# An antibody Fv against cytochrome c oxidase subunit 2

Our target was cytochrome c oxidase subunit 2, part of a respiratory enzyme that reduces oxygen to water. The site lay across several strands and their neighbouring loops, where charged side chains mingled with histidines and hydrophobic patches.

Target sequence: MKSRKWSAACGLAVIFLFANTTSSRAQDPEPKVIEIHAKKFAYEPAEITLHKGETYKLHLTSDDSPHSLRINALNLNAKMKAGEFNDVLLTPDQVGDFKADCGVYCGAGHKTMSMTVHVIQ

Starting Fv sequence: VH: EVQLVESGPALVKPTQTLTLTCSFSGFSLGESFTRVSWIRQPPGKALEWLALIRTFAGDSYITYSSSLKTRLTISKDTSKSQVVLTMTNMDPVDTATYYCARISLLADLSKRRFDLWGRGTLVTVSS VL: QPVLTQPPSASGTPGQRVTISCSGSSSYIGYFGVSWYQQVPGTAPKLLIYGNNERPSGVPDRFSGSKSATSASLAISGLQSEDEADYYCAAADSSNSNKMVFGGGTKLTVL

Every structure and outcome here was predicted by computer, and none came from an assay. Residues are numbered sequentially along each chain.

## The heavy-chain loops and their neighbours

We began with heavy-chain F56T+D108F, a far weaker predicted hit than the starting design, our first incumbent. In CDR-H2, F56 had nestled against target H37, A38, K39, A42, Y43 and E44, while D108 in CDR-H3 had rested on target K32. The mutant could not be placed reliably. Threonine may have been too small to replace the ring, but either replacement could have done the damage.

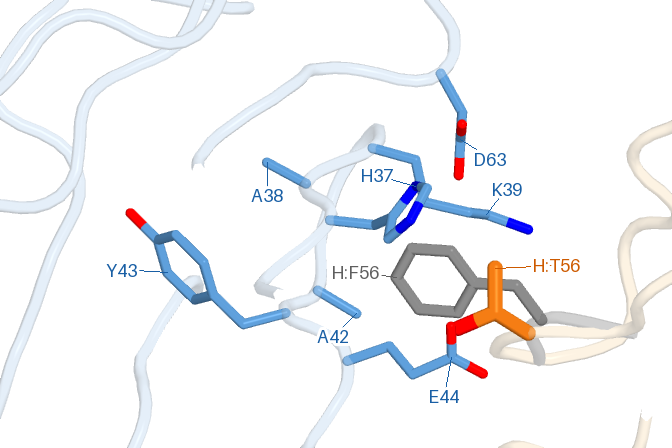
Heavy-chain F56T near target H37, K39 and Y43, with the old side chain gray, the new one orange and target residues blue. Each close-up shows one of several predicted models, with close polar atoms joined by dashes; the discussion ignores those that don't recur across predictions.

When heavy-chain F56H was introduced alone, predicted binding weakened sharply, and no dependable pose emerged. Histidine kept a flat ring and could in principle have kept the backbone hydrogen bond to target K39. The likely trouble was that it is smaller and more polar than phenylalanine.

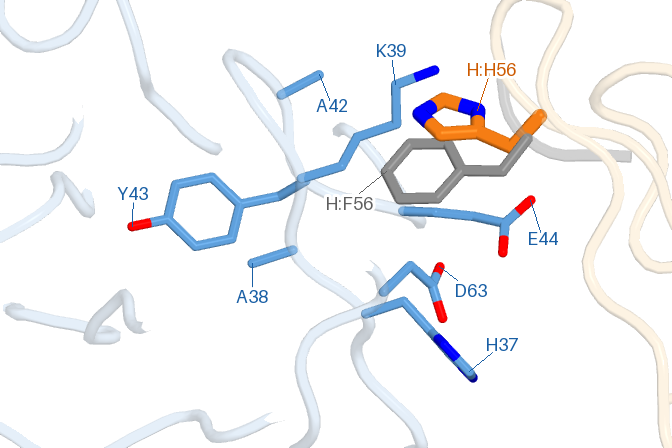
Heavy-chain F56H laid onto the incumbent's pose, among target H37, K39, Y43 and E44.

The thing to know about heavy-chain D108N + light-chain S97Y is that it greatly weakened the modelled interaction. Asparagine removed a negative charge beside target K32, and tyrosine put a bulky ring where serine had hydrogen-bonded to target E35. With no trustworthy structure, we could not separate lost attraction from crowding.

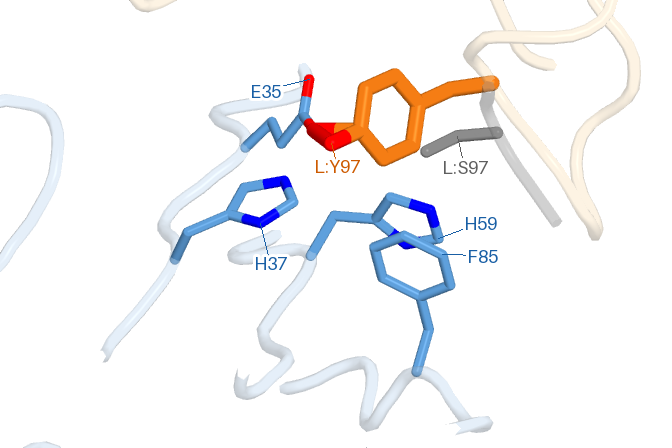
Light-chain S97Y beside target E35, H37, H59 and F85.

Introduced into the incumbent, heavy-chain F33G+R54S produced a large loss in computed binding. F33 had covered target E44 and P45, while R54 had hydrogen-bonded to target H37 and formed salt bridges with target E44 and D63. Glycine and serine presumably lacked the reach for those jobs, though the mutant's position was uncertain.

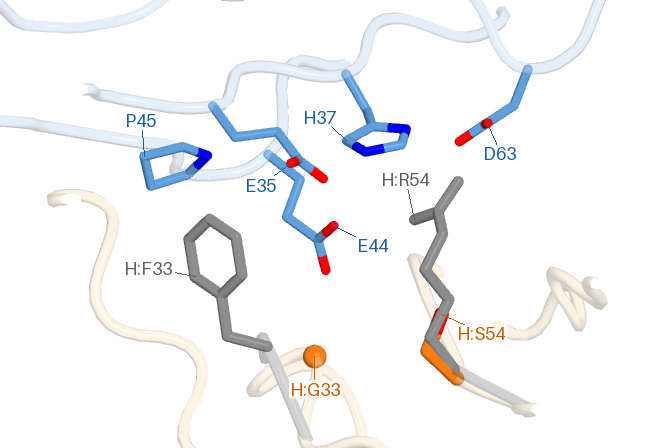
Heavy-chain F33G+R54S laid onto the incumbent's pose, near target H37, E44, P45 and D63.

Heavy-chain D59N+D108T was expected to weaken binding severely. D59 had made a salt bridge with target K39, and D108 had lain against target K32. Both replacements therefore took an acid away from a lysine, a plausible cost that we had no reliable pose to confirm.

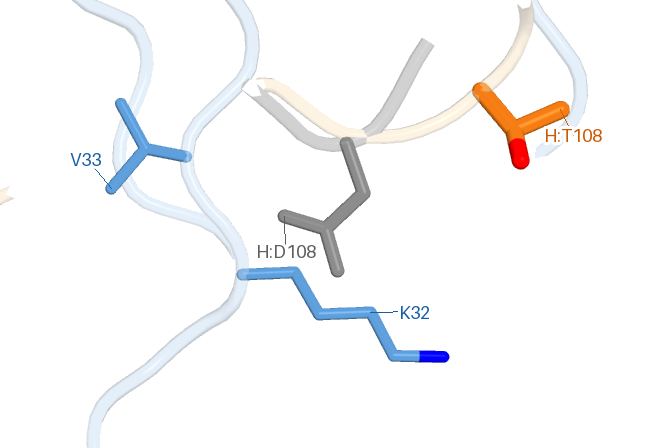
Heavy-chain D108T laid onto the incumbent's pose, beside target K32 and V33.

The mutant with heavy-chain R54Y was a much weaker predicted hit than the incumbent, and found no convincing placement. This time the arginine had been replaced alone. Tyrosine offered bulk and a hydrogen-bonding group, so what was missing was probably the positive charge between target E44 and D63.

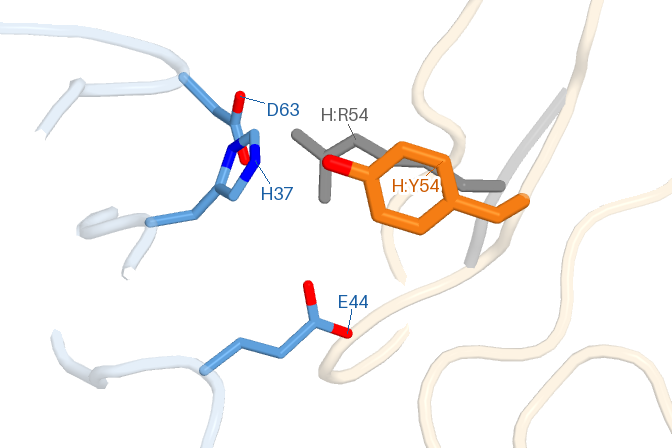
Heavy-chain R54Y laid onto the incumbent's pose, with target H37, E44 and D63.

## CDR-H3 and the target strand

When heavy-chain A107F + light-chain S97N was introduced, predicted binding stayed about the same. Alanine had only grazed target V33 and I34, whereas phenylalanine lay against target P45. Asparagine kept serine's hydrogen bond to target E35, added one to target H59 and touched target F85. Those extra contacts brought no clear benefit, and the starting design remained the incumbent.

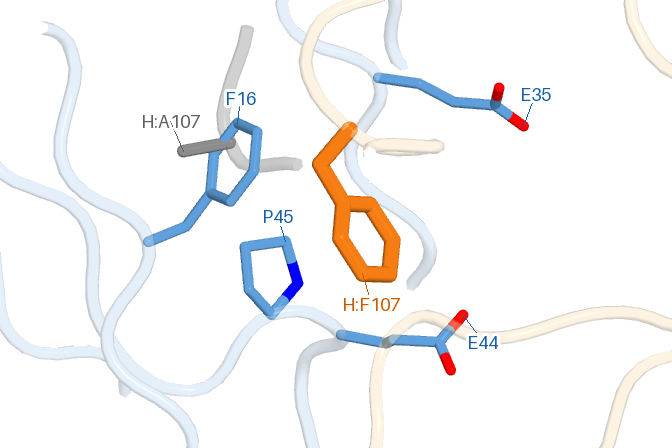
Heavy-chain A107F near target F16, E35, E44 and P45, with the old binder laid onto the new pose.

What mattered about heavy-chain L109A was that it strengthened the modelled interaction. Leucine had leaned on target E35. Alanine rested on target V33 instead and preserved the backbone-to-backbone hydrogen bond with that residue. Perhaps the smaller side chain let the loop sit more comfortably against the strand. This mutant became the incumbent.

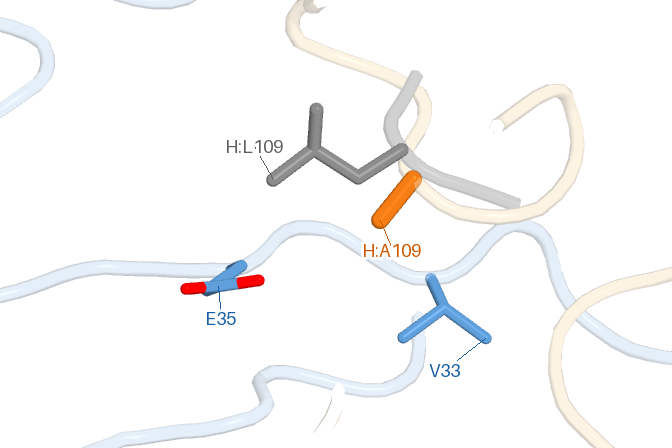
Heavy-chain L109A alongside target V33 and E35.

## The CDR-H2 patch

Heavy-chain A57G+Y61S was expected to leave binding roughly as it was. The shortened residues largely withdrew from target K39 and D63, respectively. Nearby, heavy-chain R54 lost its hold on target H37 but settled against target E44, and heavy-chain F56 reached target D63. These shifts may have offset the losses. Neither replacement was kept.

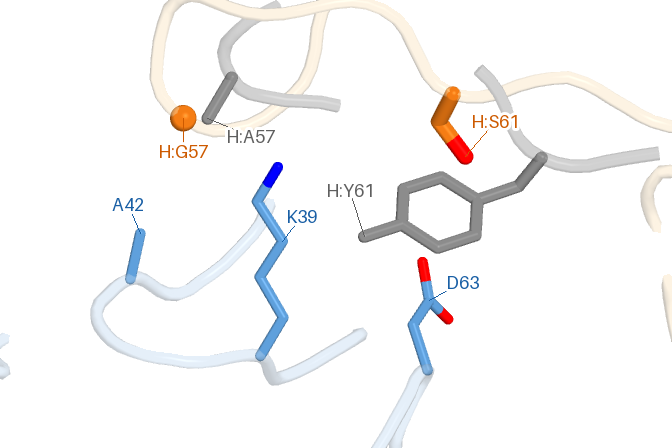
Heavy-chain A57G+Y61S with target K39, A42 and D63.

With heavy-chain F56I, the binder was a far weaker predicted hit than the incumbent. Phenylalanine's broad contact with the target, between H37 and E44, gave way to an uncertain pose. Isoleucine is hydrophobic but branched, and histidine had been flat but polar. Taken together, they suggested that this patch preferred a side chain both flat and nonpolar.

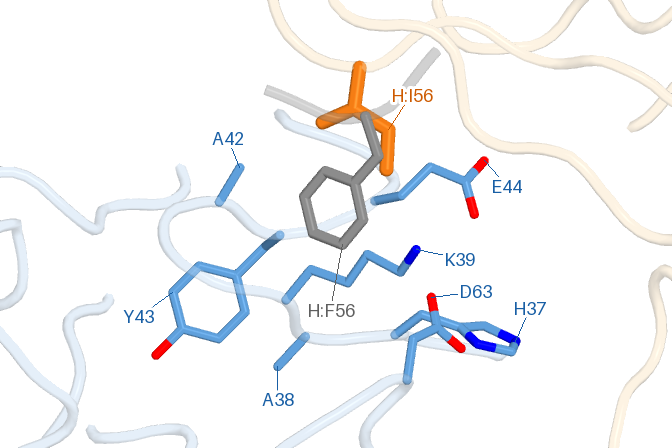
Heavy-chain F56I among target H37, A38, K39, A42, Y43 and E44.

## CDR-H3 and the light-chain loops

Once heavy-chain S110R + light-chain N96S was introduced, predicted binding improved greatly. Heavy-chain S110 had merely brushed target K32 and V33; arginine lay along both and hydrogen-bonded to the backbone of target E30. Light-chain position 96 mostly let go of target F85, while light-chain Y31 gained packing and a hydrogen bond with target H59. Arginine's reach was an appealing explanation, but neither replacement was tested alone. Both joined L109A in the incumbent.

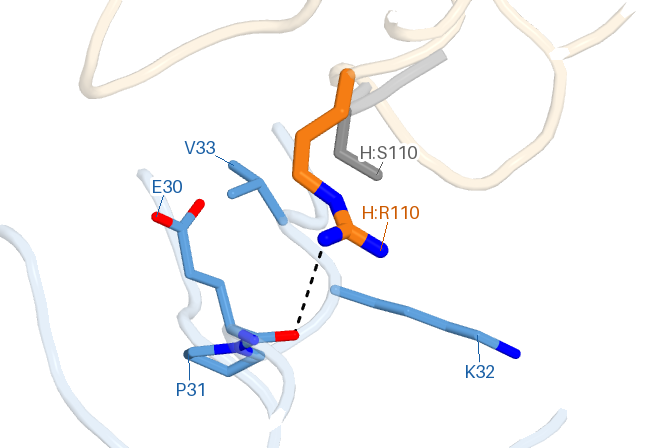
Heavy-chain S110R beside target E30, P31, K32 and V33.

The point about heavy-chain D108E + light-chain Y31F is that it drastically weakened the computed interaction. D108 had touched target K32 and hydrogen-bonded to the backbone of target V33, and Y31 had hydrogen-bonded to target H59 and D87. Glutamate kept the charge but added length, while phenylalanine kept the ring but lost the hydroxyl. Either might have broken closely fitted hydrogen bonds, but there was no credible pose to inspect.

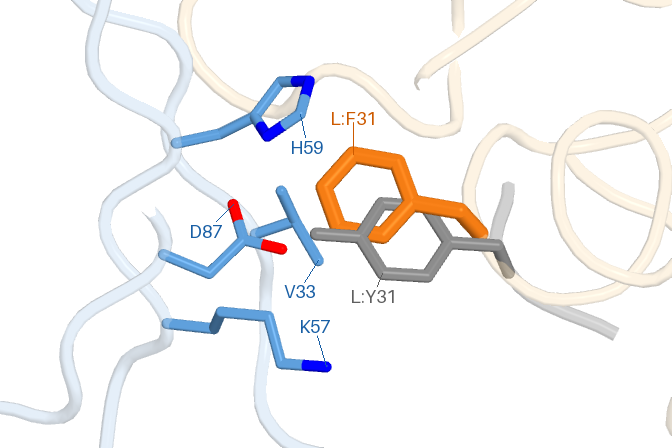
Light-chain Y31F with target V33, K57, H59 and D87.

## Around the target's acidic side chains

Placed in the incumbent, heavy-chain Y61R + light-chain S94T produced essentially no net change in predicted binding. Where tyrosine had rested on target D63, arginine added a salt bridge, but also brought its positive charge close to target K39. Light-chain position 94 went from grazing target H59 to making a backbone hydrogen bond with it. Meanwhile, heavy-chain R35 and R54 lost their salt bridges to target E35 and D63, respectively. Gains and losses apparently cancelled, and the incumbent stayed.

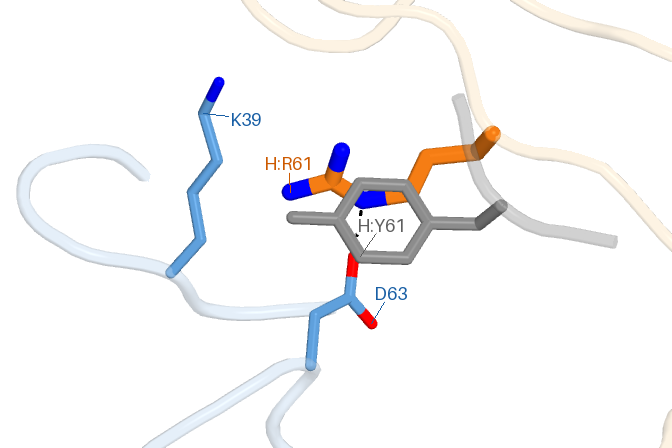
Heavy-chain Y61R near target K39 and D63.

Heavy-chain L105Y+L106Q was expected to improve binding, and both replacements were carried forward. Neither leucine had made lasting contact with the target. Tyrosine only skimmed target E35, glutamine stayed clear, and heavy-chain R54 even lost its salt bridge to target E44. The contacts did not explain this gain.

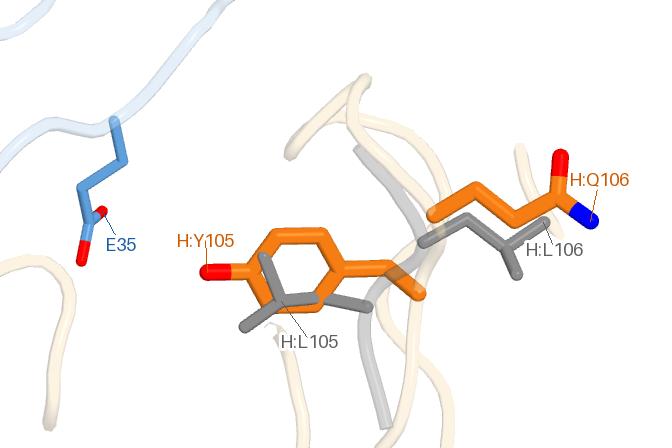
Heavy-chain L105Y+L106Q with target E35.

The mutant with heavy-chain F33M + light-chain S97N was a stronger predicted hit than the incumbent, and took its place. Phenylalanine had by then touched only target P45, whereas methionine reached target E44 as well. Heavy-chain R54 regained its salt bridge to target E44, and light-chain Y31 met target V33. Light-chain position 97 had no persistent contact before or after. Methionine's flexibility may have helped, but we could not exclude an indirect effect of the asparagine.

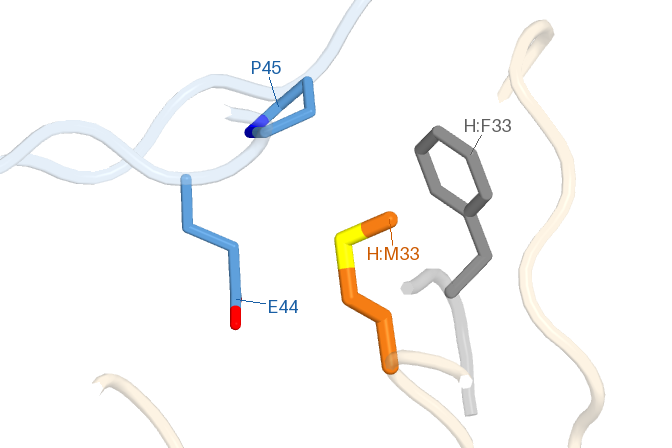
Heavy-chain F33M beside target E44 and P45, with the old binder laid onto the new pose.

## The whole interface

That mutant was the best overall, with a confidently modelled interface and far better predicted binding than the start. It carried heavy-chain F33M+L105Y+L106Q+L109A+S110R and light-chain N96S+S97N.

Final Fv sequence: VH: EVQLVESGPALVKPTQTLTLTCSFSGFSLGESMTRVSWIRQPPGKALEWLALIRTFAGDSYITYSSSLKTRLTISKDTSKSQVVLTMTNMDPVDTATYYCARISYQADARKRRFDLWGRGTLVTVSS VL: QPVLTQPPSASGTPGQRVTISCSGSSSYIGYFGVSWYQQVPGTAPKLLIYGNNERPSGVPDRFSGSKSATSASLAISGLQSEDEADYYCAAADSSSNNKMVFGGGTKLTVL

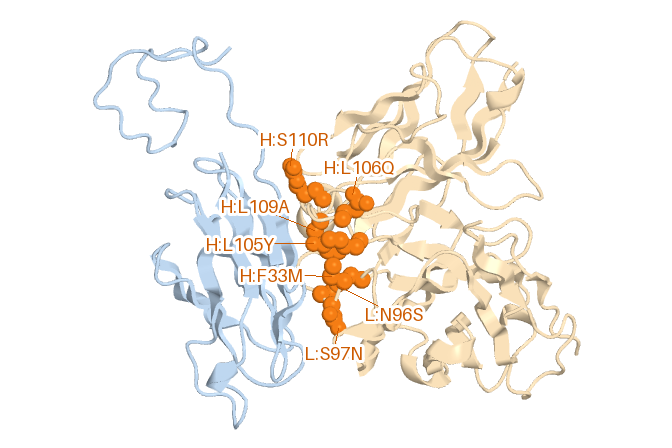
The final complex, with the target pale blue, the binder pale orange and side chains that differ from the start as orange spheres.

So what did this target want? Most clearly, the predictions favored a flat, nonpolar ring at heavy-chain 56 and an arginine at heavy-chain 54, between target E44 and D63. At heavy-chain 109 they preferred alanine to leucine, with the backbone paired to target V33.

With less certainty, because the replacements came in pairs, they favored a long, basic side chain at heavy-chain 110, methionine at heavy-chain 33, and tyrosine and glutamine at heavy-chain 105 and 106. The same caution applied to keeping aspartates at heavy-chain 59 and 108, beside the target's lysines, and a tyrosine at light-chain 31 for target H59 and D87. Heavy-chain R35 and R112 formed salt bridges with target E35 but were never varied.

The predictions argued against replacing the central ring, stripping charges from their partners, or assuming that a similar side chain would serve as well. Nor did they reward extra contacts for their own sake, particularly when a new salt bridge came at the cost of existing ones.